Side-chain swaps in a minibinder against a SnoaL-like domain-containing protein

The target was a SnoaL-like domain-containing protein from Actinomycetes.

Target sequence: MTQEELLAVANAYVECYNSDDLATMKTLMSEDVEVTHHNRGVHRIGRDIVFAGKEGAAAVIPDKHFRDRRRIVAFDDVVLIEHTWAATAKADMPGFAKAGESIELELCTVMTIQDGKIVKYDDYG

Starting binder sequence: MERRLFFGVRNPRARLFAEIISPYIEKSIRRYEALGFTDPEELRRLREKLEEEARRLIERLARR

Backbone model:
């Protein structure tokens, strides 16, 4: 894949994430995708498991989004994005946020992309 | 300990990746602490895990 093609997949994911377009977002991930949120020890393998978690989160952080992108860079089959993740929790999220709390995380999102699909998704921050 | 995230990495792309991600690994540890995980041994194991995960990718990029 060219760098332009890699960046297009990464950008499409962020756009789908921000618009809550789960159907399109699923098409961007491989069936066996590995997702890790290193700042809270979340590790999920498999697209169905990953998206079950996303559906569960919608009720508590419906306004979750990425914003304030500072950098996007491709390294071979890897795309790195520095940006802010933000949400306001509608209910207590044990070990993460209290109800009513506005959350902002400065994240480094790292996507490994093969054959036009995200196969590994890691964020740090 | 002399281990560092990009110790021995000479490939410029892999080094840039390591330089960018290093402060975010530290932020991840601080977030764990802020959430109440303050056991020094647990935090050390978490750091080792995060650095190992990042190092595997850095080494792969260095080979290409």
């Amino acid at each position: 894949m060219t760098q332009e093609e890699l960046l297009a997949v990464a950008n499409a994911y962020v756009e789908c994430y921000n618009s809550d377009d789960l159907a399109t977002m699923k098409t961007l991930m491989s069936e066996d995708v590995e997702v890790t949120h290193h700042n809270r020890g979340v590790h999920r393998i498999g697209r169905d498991i990953v998206f079950a978690g996303k559906e569960g989160a919608a009720a508590v952080i419906p306004d979750k989004h990425f914003r304030d992108r500072r950098r996007i860079v491709a390294f071979d089959d890897v795309v790195l994005i520095e940006h802010t993740w933000a949400a306001t929790a509608k209910a207590d999220m044990p070990g993460f946020a209290k109800a009513g709390e506005s959350i902002e995380l400065e994240l480094c999102t790292v996507m490994t992309i093969q054959d036009g699909k995200i196969v590994k998704y890691d964020d740090y921050g | 300990m002399e281990r560092r995230l990009f110790f021995g990495v000479r490939n410029p792309r892999a080094r840039l990746f390591a330089e960018i991600i290093s402060p975010y690994i530290e932020k991840s540890i601080r977030r764990y602490e802020a959430l109440g995980f303050t056991d020094p041994e647990e935090l050390r194991r978490l750091r080792e895990k995060l650095e190992e995960e990042a190092r595997r990718l850095i080494e792969r990029l260095a080979r290409r």

All structures and effects on binding described here came from computation, and none was measured in an experiment.

1. The first candidate carried I21L and I25Y, both in the binder's second helix. I21 had rested against target C108 and Y124, and I25 against Y124 alone. Predicted affinity fell sharply, and the starting design remained the running best. Leucine kept both contacts at position 21, but the new tyrosine only grazed target Y124, and binder K27 lost its salt bridge to target E106. The surface around Y124 may suit the compact, branched shape of isoleucine, although either swap could have been responsible.

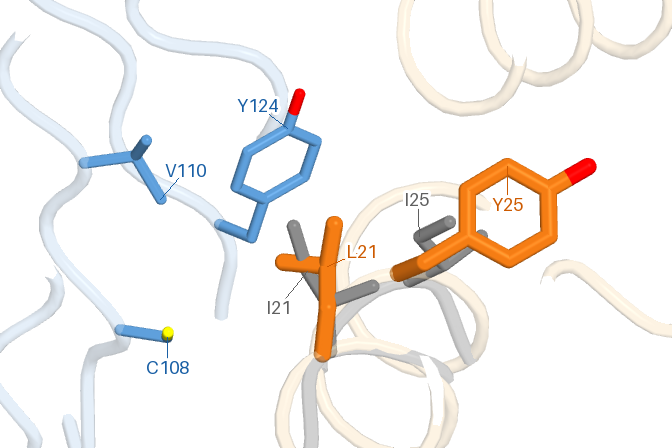
I21L and I25Y beside target C108, V110 and Y124, with old side chains in gray, new ones in orange and target residues in blue. Here and below, any dashes link polar atoms that lie close in one sampled model; some don't hold up in repeat predictions, and the text doesn't count them.

2. K27L and R31I replaced two basic residues farther along helix 2. K27 had formed a salt bridge with target E106 and touched G125, while R31 lay against target N39 and L105. Predicted affinity was essentially unchanged, and neither swap was kept. L27 retained only the G125 contact, and I31 met target N39 and F96. The salt bridge therefore appeared dispensable, perhaps because such pairs gain little when water competes for both charges.

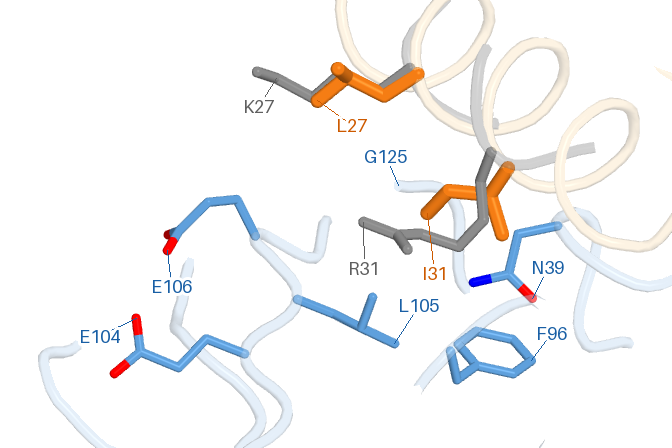
K27L and R31I with target N39, F96, L105, E106 and G125.

3. K27S was combined with L50A in helix 3, shortening the lysine that reached target E106 and G125 and a leucine that leaned on target H38. This candidate was predicted to bind much more tightly and became the running best. S27 gave up the salt bridge but still touched G125, and A50 stayed against H38. Elsewhere, binder L16 moved from target F75 to V73, and binder F17 exchanged target V110 for V73 and V78. Smaller side chains may have let the helices settle more comfortably onto the target, but the gain could not be assigned to one swap.

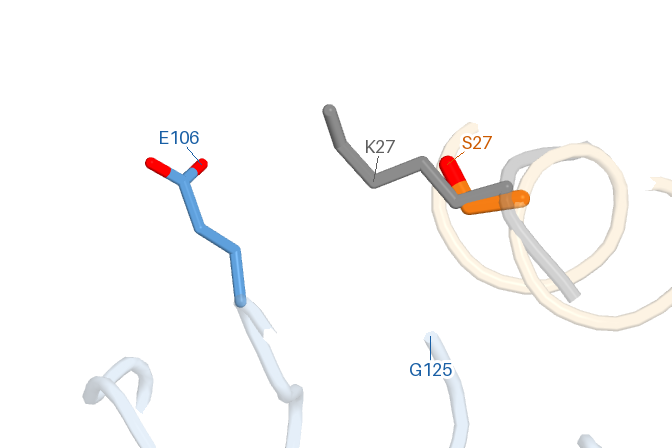
K27S with target E106 and G125.

4. The next pair was A14M in helix 2 and L61I in helix 3. A14 had made only marginal contact with target F75, whereas L61 touched both F75 and D76. The pair was computed to be strongly unfavorable and was dropped. M14 found no stable partner, I61 kept F75 but lost D76, and binder I21 lost a contact with target V110. A longer residue at 14 or a differently branched one at 61 may have disturbed how the two helices met the target near F75.

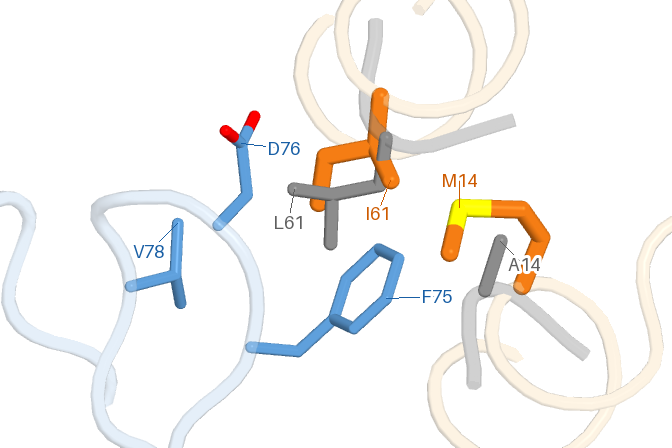
A14M and L61I near target F75, D76 and V78.

5. L16M and F17H altered adjacent residues in helix 2. L16 had touched target V73, and F17 had covered a hydrophobic patch formed by target V73, F75, V78 and L80. No appreciable change in affinity was predicted, so the running best stood. M16 preserved the V73 contact, while H17 retained F75 and L80. Histidine's flat ring probably substituted well enough for phenylalanine's, despite being smaller and more polar.

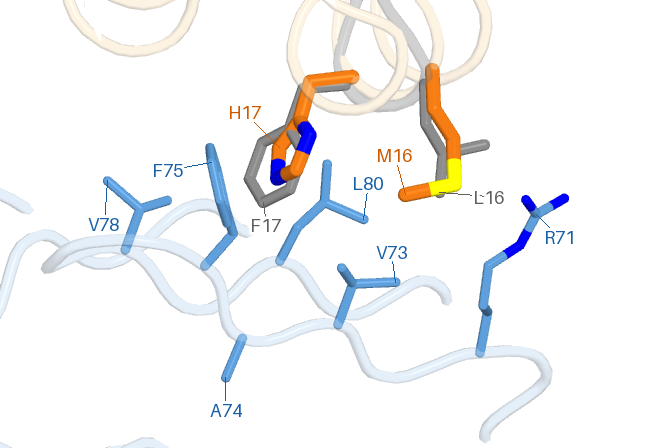
L16M and F17H with target V73, F75, V78 and L80.

6. F6V in helix 1 accompanied E53T in helix 3. F6 had no persistent contact with the target. E53 lay against target H38 and formed a salt bridge with K120, but it also sat near the acidic target residues E34 and D122. Predicted affinity rose, and this candidate became the running best, carrying both swaps forward with K27S and L50A. V6 remained off the interface, and T53 kept the H38 contact. Binder L16, F17 and I21 regained target F75, V110 and C108, respectively. Relief of charge repulsion at position 53 plausibly outweighed the lost salt bridge, although an indirect effect of F6V could not be excluded.

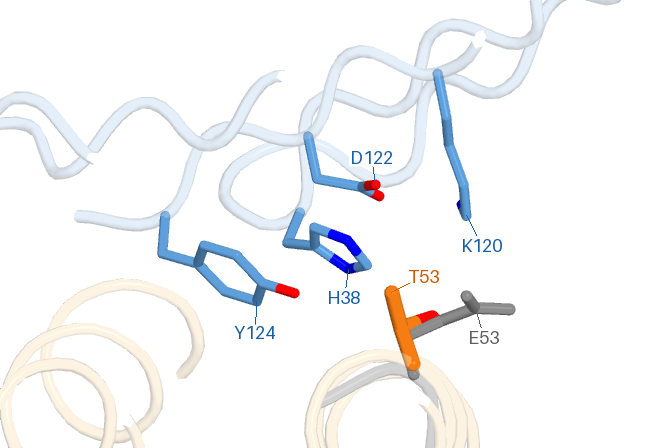
E53T among target H38, K120, D122 and Y124.

7. R13I and R31Q removed two arginines from helix 2. R13 had touched target F75 and hydrogen-bonded to the backbone of A74. R31 had touched target N39 and L105 and hydrogen-bonded to the backbone of G125. The candidate was predicted to bind about as tightly as the running best and was not adopted. Both hydrogen bonds disappeared, but I13 still met F75, and Q31 still met N39 and L105. Neither positive charge seemed essential.

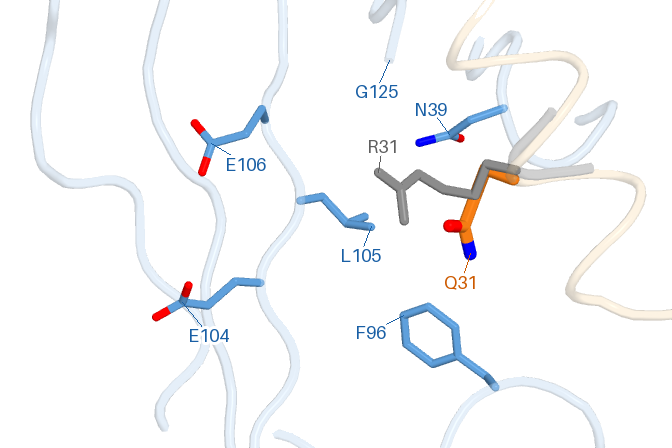
R31Q with target N39, F96, L105 and G125.

8. Y32N was paired with R64T at the binder's C-terminus. Y32 had lain along target loop residues N39 and R40, and R64 against target D76. The computed effect on affinity was negligible, and the running best was retained. N32 formed a hydrogen bond to the backbone of N39, and T64 formed one to D76, while binder S28 lost its bond to the backbone of target G125. At these target loops, small polar residues apparently could stand in for large ones.

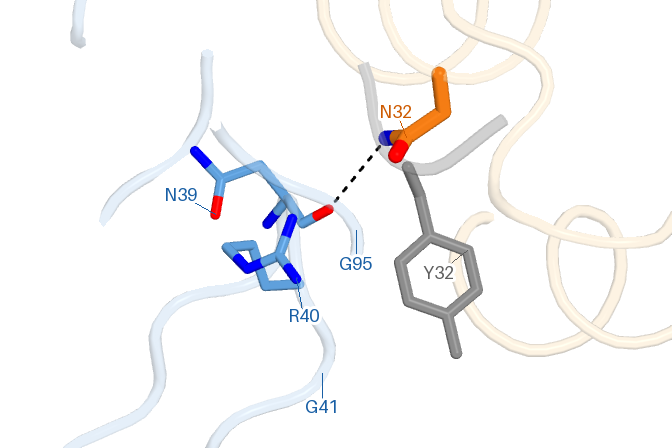
Y32N beside target N39, R40, G41 and G95.

9. This candidate combined Y24A with R64H, again replacing the arginine next to target D76. Y24, in the middle of helix 2, had hydrogen-bonded to target E82 and contacted E82, L107, C108, Y124 and G125. The swaps were expected to reduce affinity and were not carried forward. A24 kept the Y124 contact and a backbone-to-backbone hydrogen bond with G125, but lost the rest. H64 touched target F75 and hydrogen-bonded to D76. Since position 64 had already tolerated threonine, the likelier cause was removal of the tyrosine, whose ring covered the target's strands while its hydroxyl could reach E82.

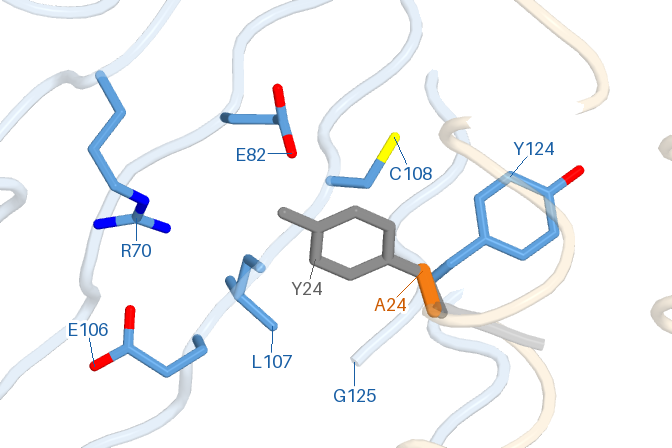
Y24A with target E82, L107, C108, Y124 and G125.

10. L46F and A54S changed two lightly engaged residues in helix 3. L46 had just brushed target H38 and G41, and A54 had just brushed target Y124. Predicted affinity held roughly level, and both swaps were set aside. F46 spread over H38, N39 and G41, and S54 hydrogen-bonded to Y124. However, binder Y32, L35 and A50 lost contacts with target N39, F96 and Y124, respectively, so the gains and losses may have cancelled.

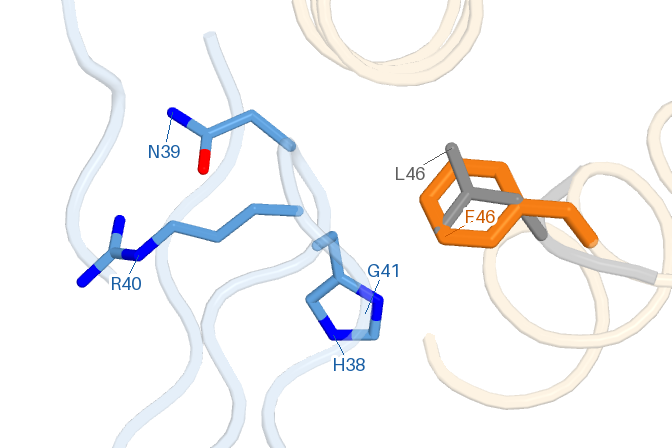
L46F beside target H38, N39, R40 and G41.

11. L35M in helix 2 was tested with A50F in helix 3. L35 had nestled against target R40, G95 and F96, and A50 against target H38 and Y124. Much weaker binding was predicted, leaving the running best in place. M35 reached only G95, F50 touched only H38, and binder S28 lost its contact with H38. A bulky ring at 50 may have crowded the interface, which would agree with the earlier gain from the pair containing L50A. The contacts lost at 35 could also have contributed.

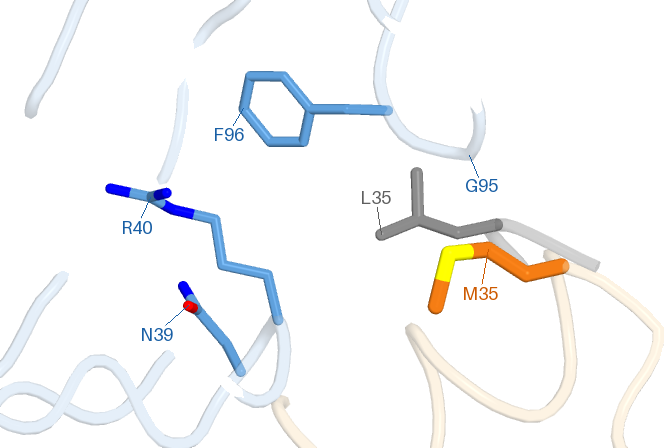
L35M near target N39, R40, G95 and F96.

12. R31N was paired with K49A in helix 3. R31 had contacted target N39, L105 and the backbone of G125, while K49 only skimmed target T36, H38 and H43. The pair was computed to be roughly neutral and was not kept. N31 preserved only the hydrogen bond to G125, and A49 remained in faint contact with H38. Position 31 had now accepted isoleucine, glutamine and asparagine, suggesting that it placed few demands on its side chain.

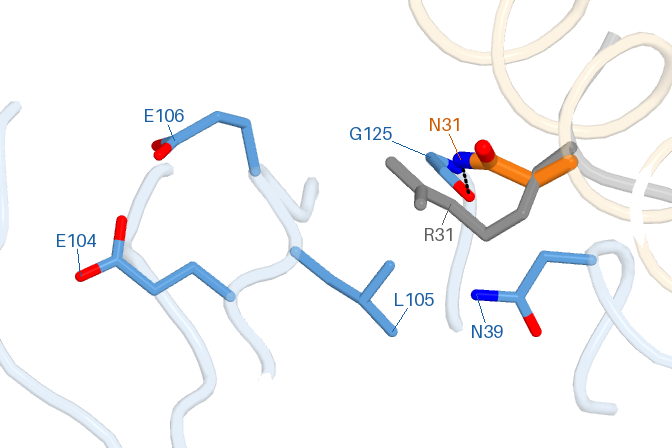
R31N with target N39, L105 and G125.

13. F17E and A50S put polar groups at two nonpolar positions. F17 had rested on target F75, L80 and V110, and A50 on target H38 and Y124. Predicted affinity fell steeply, and the candidate was discarded. E17 made no lasting contact, and binder L16, I20 and I21 lost target F75, R71 and C108, respectively. S50 stayed against H38 and hydrogen-bonded to it. The glutamate was the more probable cause, because a carboxylate is costly to bury on a hydrophobic patch and lacks the ring that phenylalanine and histidine shared.

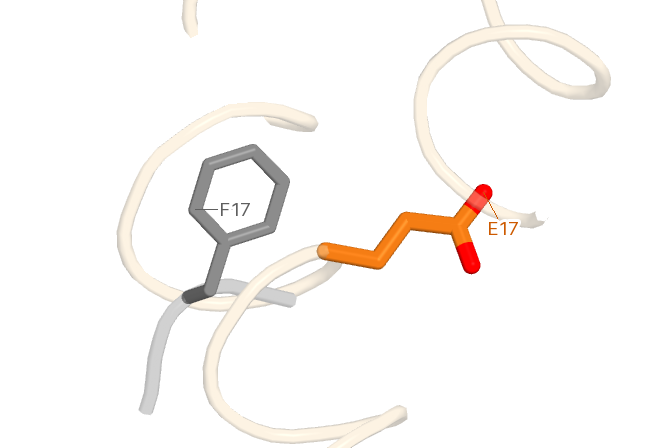
F17E, with the earlier binder superposed on the candidate's pose.

14. I21P in helix 2 was combined with L57R in helix 3. I21 had contacted target C108 and Y124, and L57 lay loosely over target V78, V110 and T112. The swaps were expected to reduce affinity greatly, and the running best was unchanged. The candidate could not be placed reliably on the target, so its contacts were unknown. On general chemical grounds, proline could have kinked the main contact helix, and arginine would have brought a charge to a largely nonpolar surface.

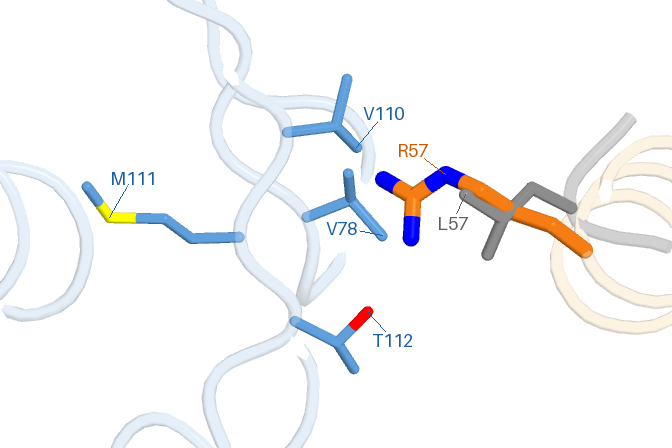
L57R near target V78, V110, M111 and T112, with the candidate superposed on the earlier design's pose.

15. I21R and K49R introduced arginines in place of the isoleucine on target C108 and Y124 and the lysine that skimmed target T36, H38 and H43. This candidate was predicted to bind far more weakly and was not retained. R49 touched H43, but R21 had no consistent partner. Binder F17 shifted from target F75 toward C108 and Y124, suggesting that helix 2 had slipped. Given that K49R was conservative and position 49 had tolerated alanine, a long, charged residue at the hydrophobic site of I21 was the likelier cause.

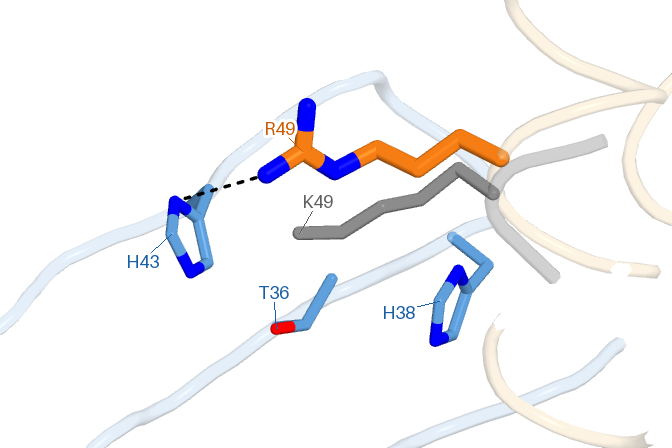
K49R with target T36, H38 and H43.

16. T53N and A62D both lay in helix 3. T53 had touched target H38, and A62 had no regular target contact. Predicted affinity stayed about the same, and neither swap was adopted. D62 remained away from the target, while N53 hydrogen-bonded to target H38, K120, D122 and Y124. These bonds may only have repaid the cost of stripping water from the polar groups. The similar results with threonine and asparagine were consistent with the earlier gain having come from removal of the negative charge.

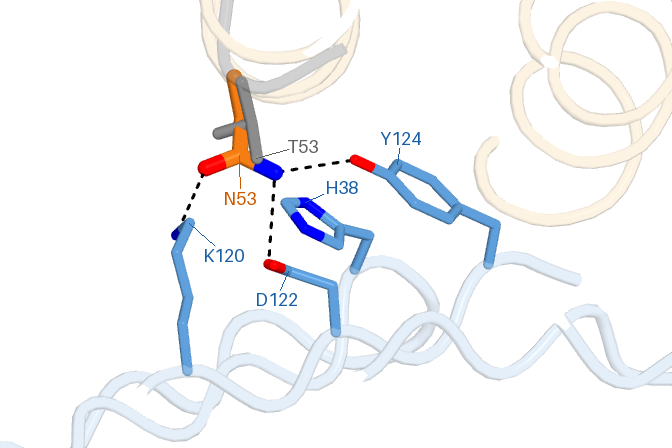
T53N among target H38, K120, D122 and Y124.

The best design overall was candidate 6, which differed from the start by F6V, K27S, L50A and E53T. It was predicted to bind much more tightly than the starting design, and its interface was modelled with confidence.

Final binder sequence: MERRLVFGVRNPRARLFAEIISPYIESSIRRYEALGFTDPEELRRLREKAEETARRLIERLARR

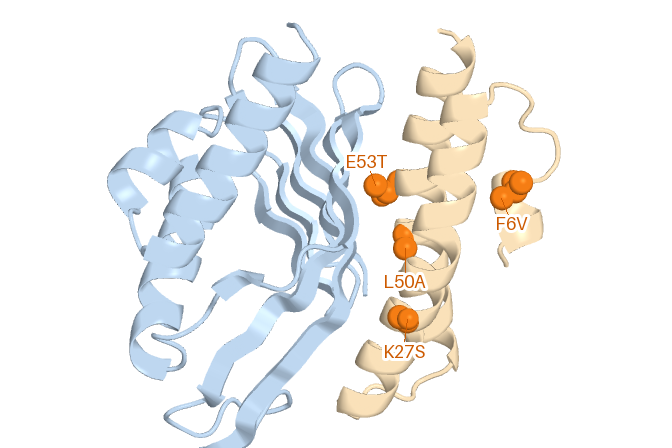
The final complex, with the target in pale blue, the binder in pale orange and side chains that differ from the start as orange spheres.

Taken together, the predictions favored a binder whose second helix laid hydrophobic and aromatic side chains across the target's strands, although the paired swaps left each position's role an inference. Binder position 17 suited a ring, phenylalanine or histidine, over target F75 and L80. Position 21 did best as isoleucine against target C108 and Y124, and position 24 as tyrosine reaching target E82. Binder I20 and I25 completed this face, with L35 on target G95 and F96 and L61 on target F75 and D76.

Around that core, the predictions favored small residues at binder positions 27 and 50, near target G125 and H38, and an uncharged polar residue at 53, near target D122. Binder positions 13, 31, 32 and 64 were tolerant, and additional hydrogen bonds did not by themselves raise predicted affinity. The changes to avoid, each seen in a pair with a large predicted loss, were charge at 17, 21 or 57, proline within helix 2, and added bulk at 14, 25 or 50. Even the conservative swaps I21L, L35M and L61I appeared only in strongly disfavored candidates, so the predictions supported keeping the original side chains there.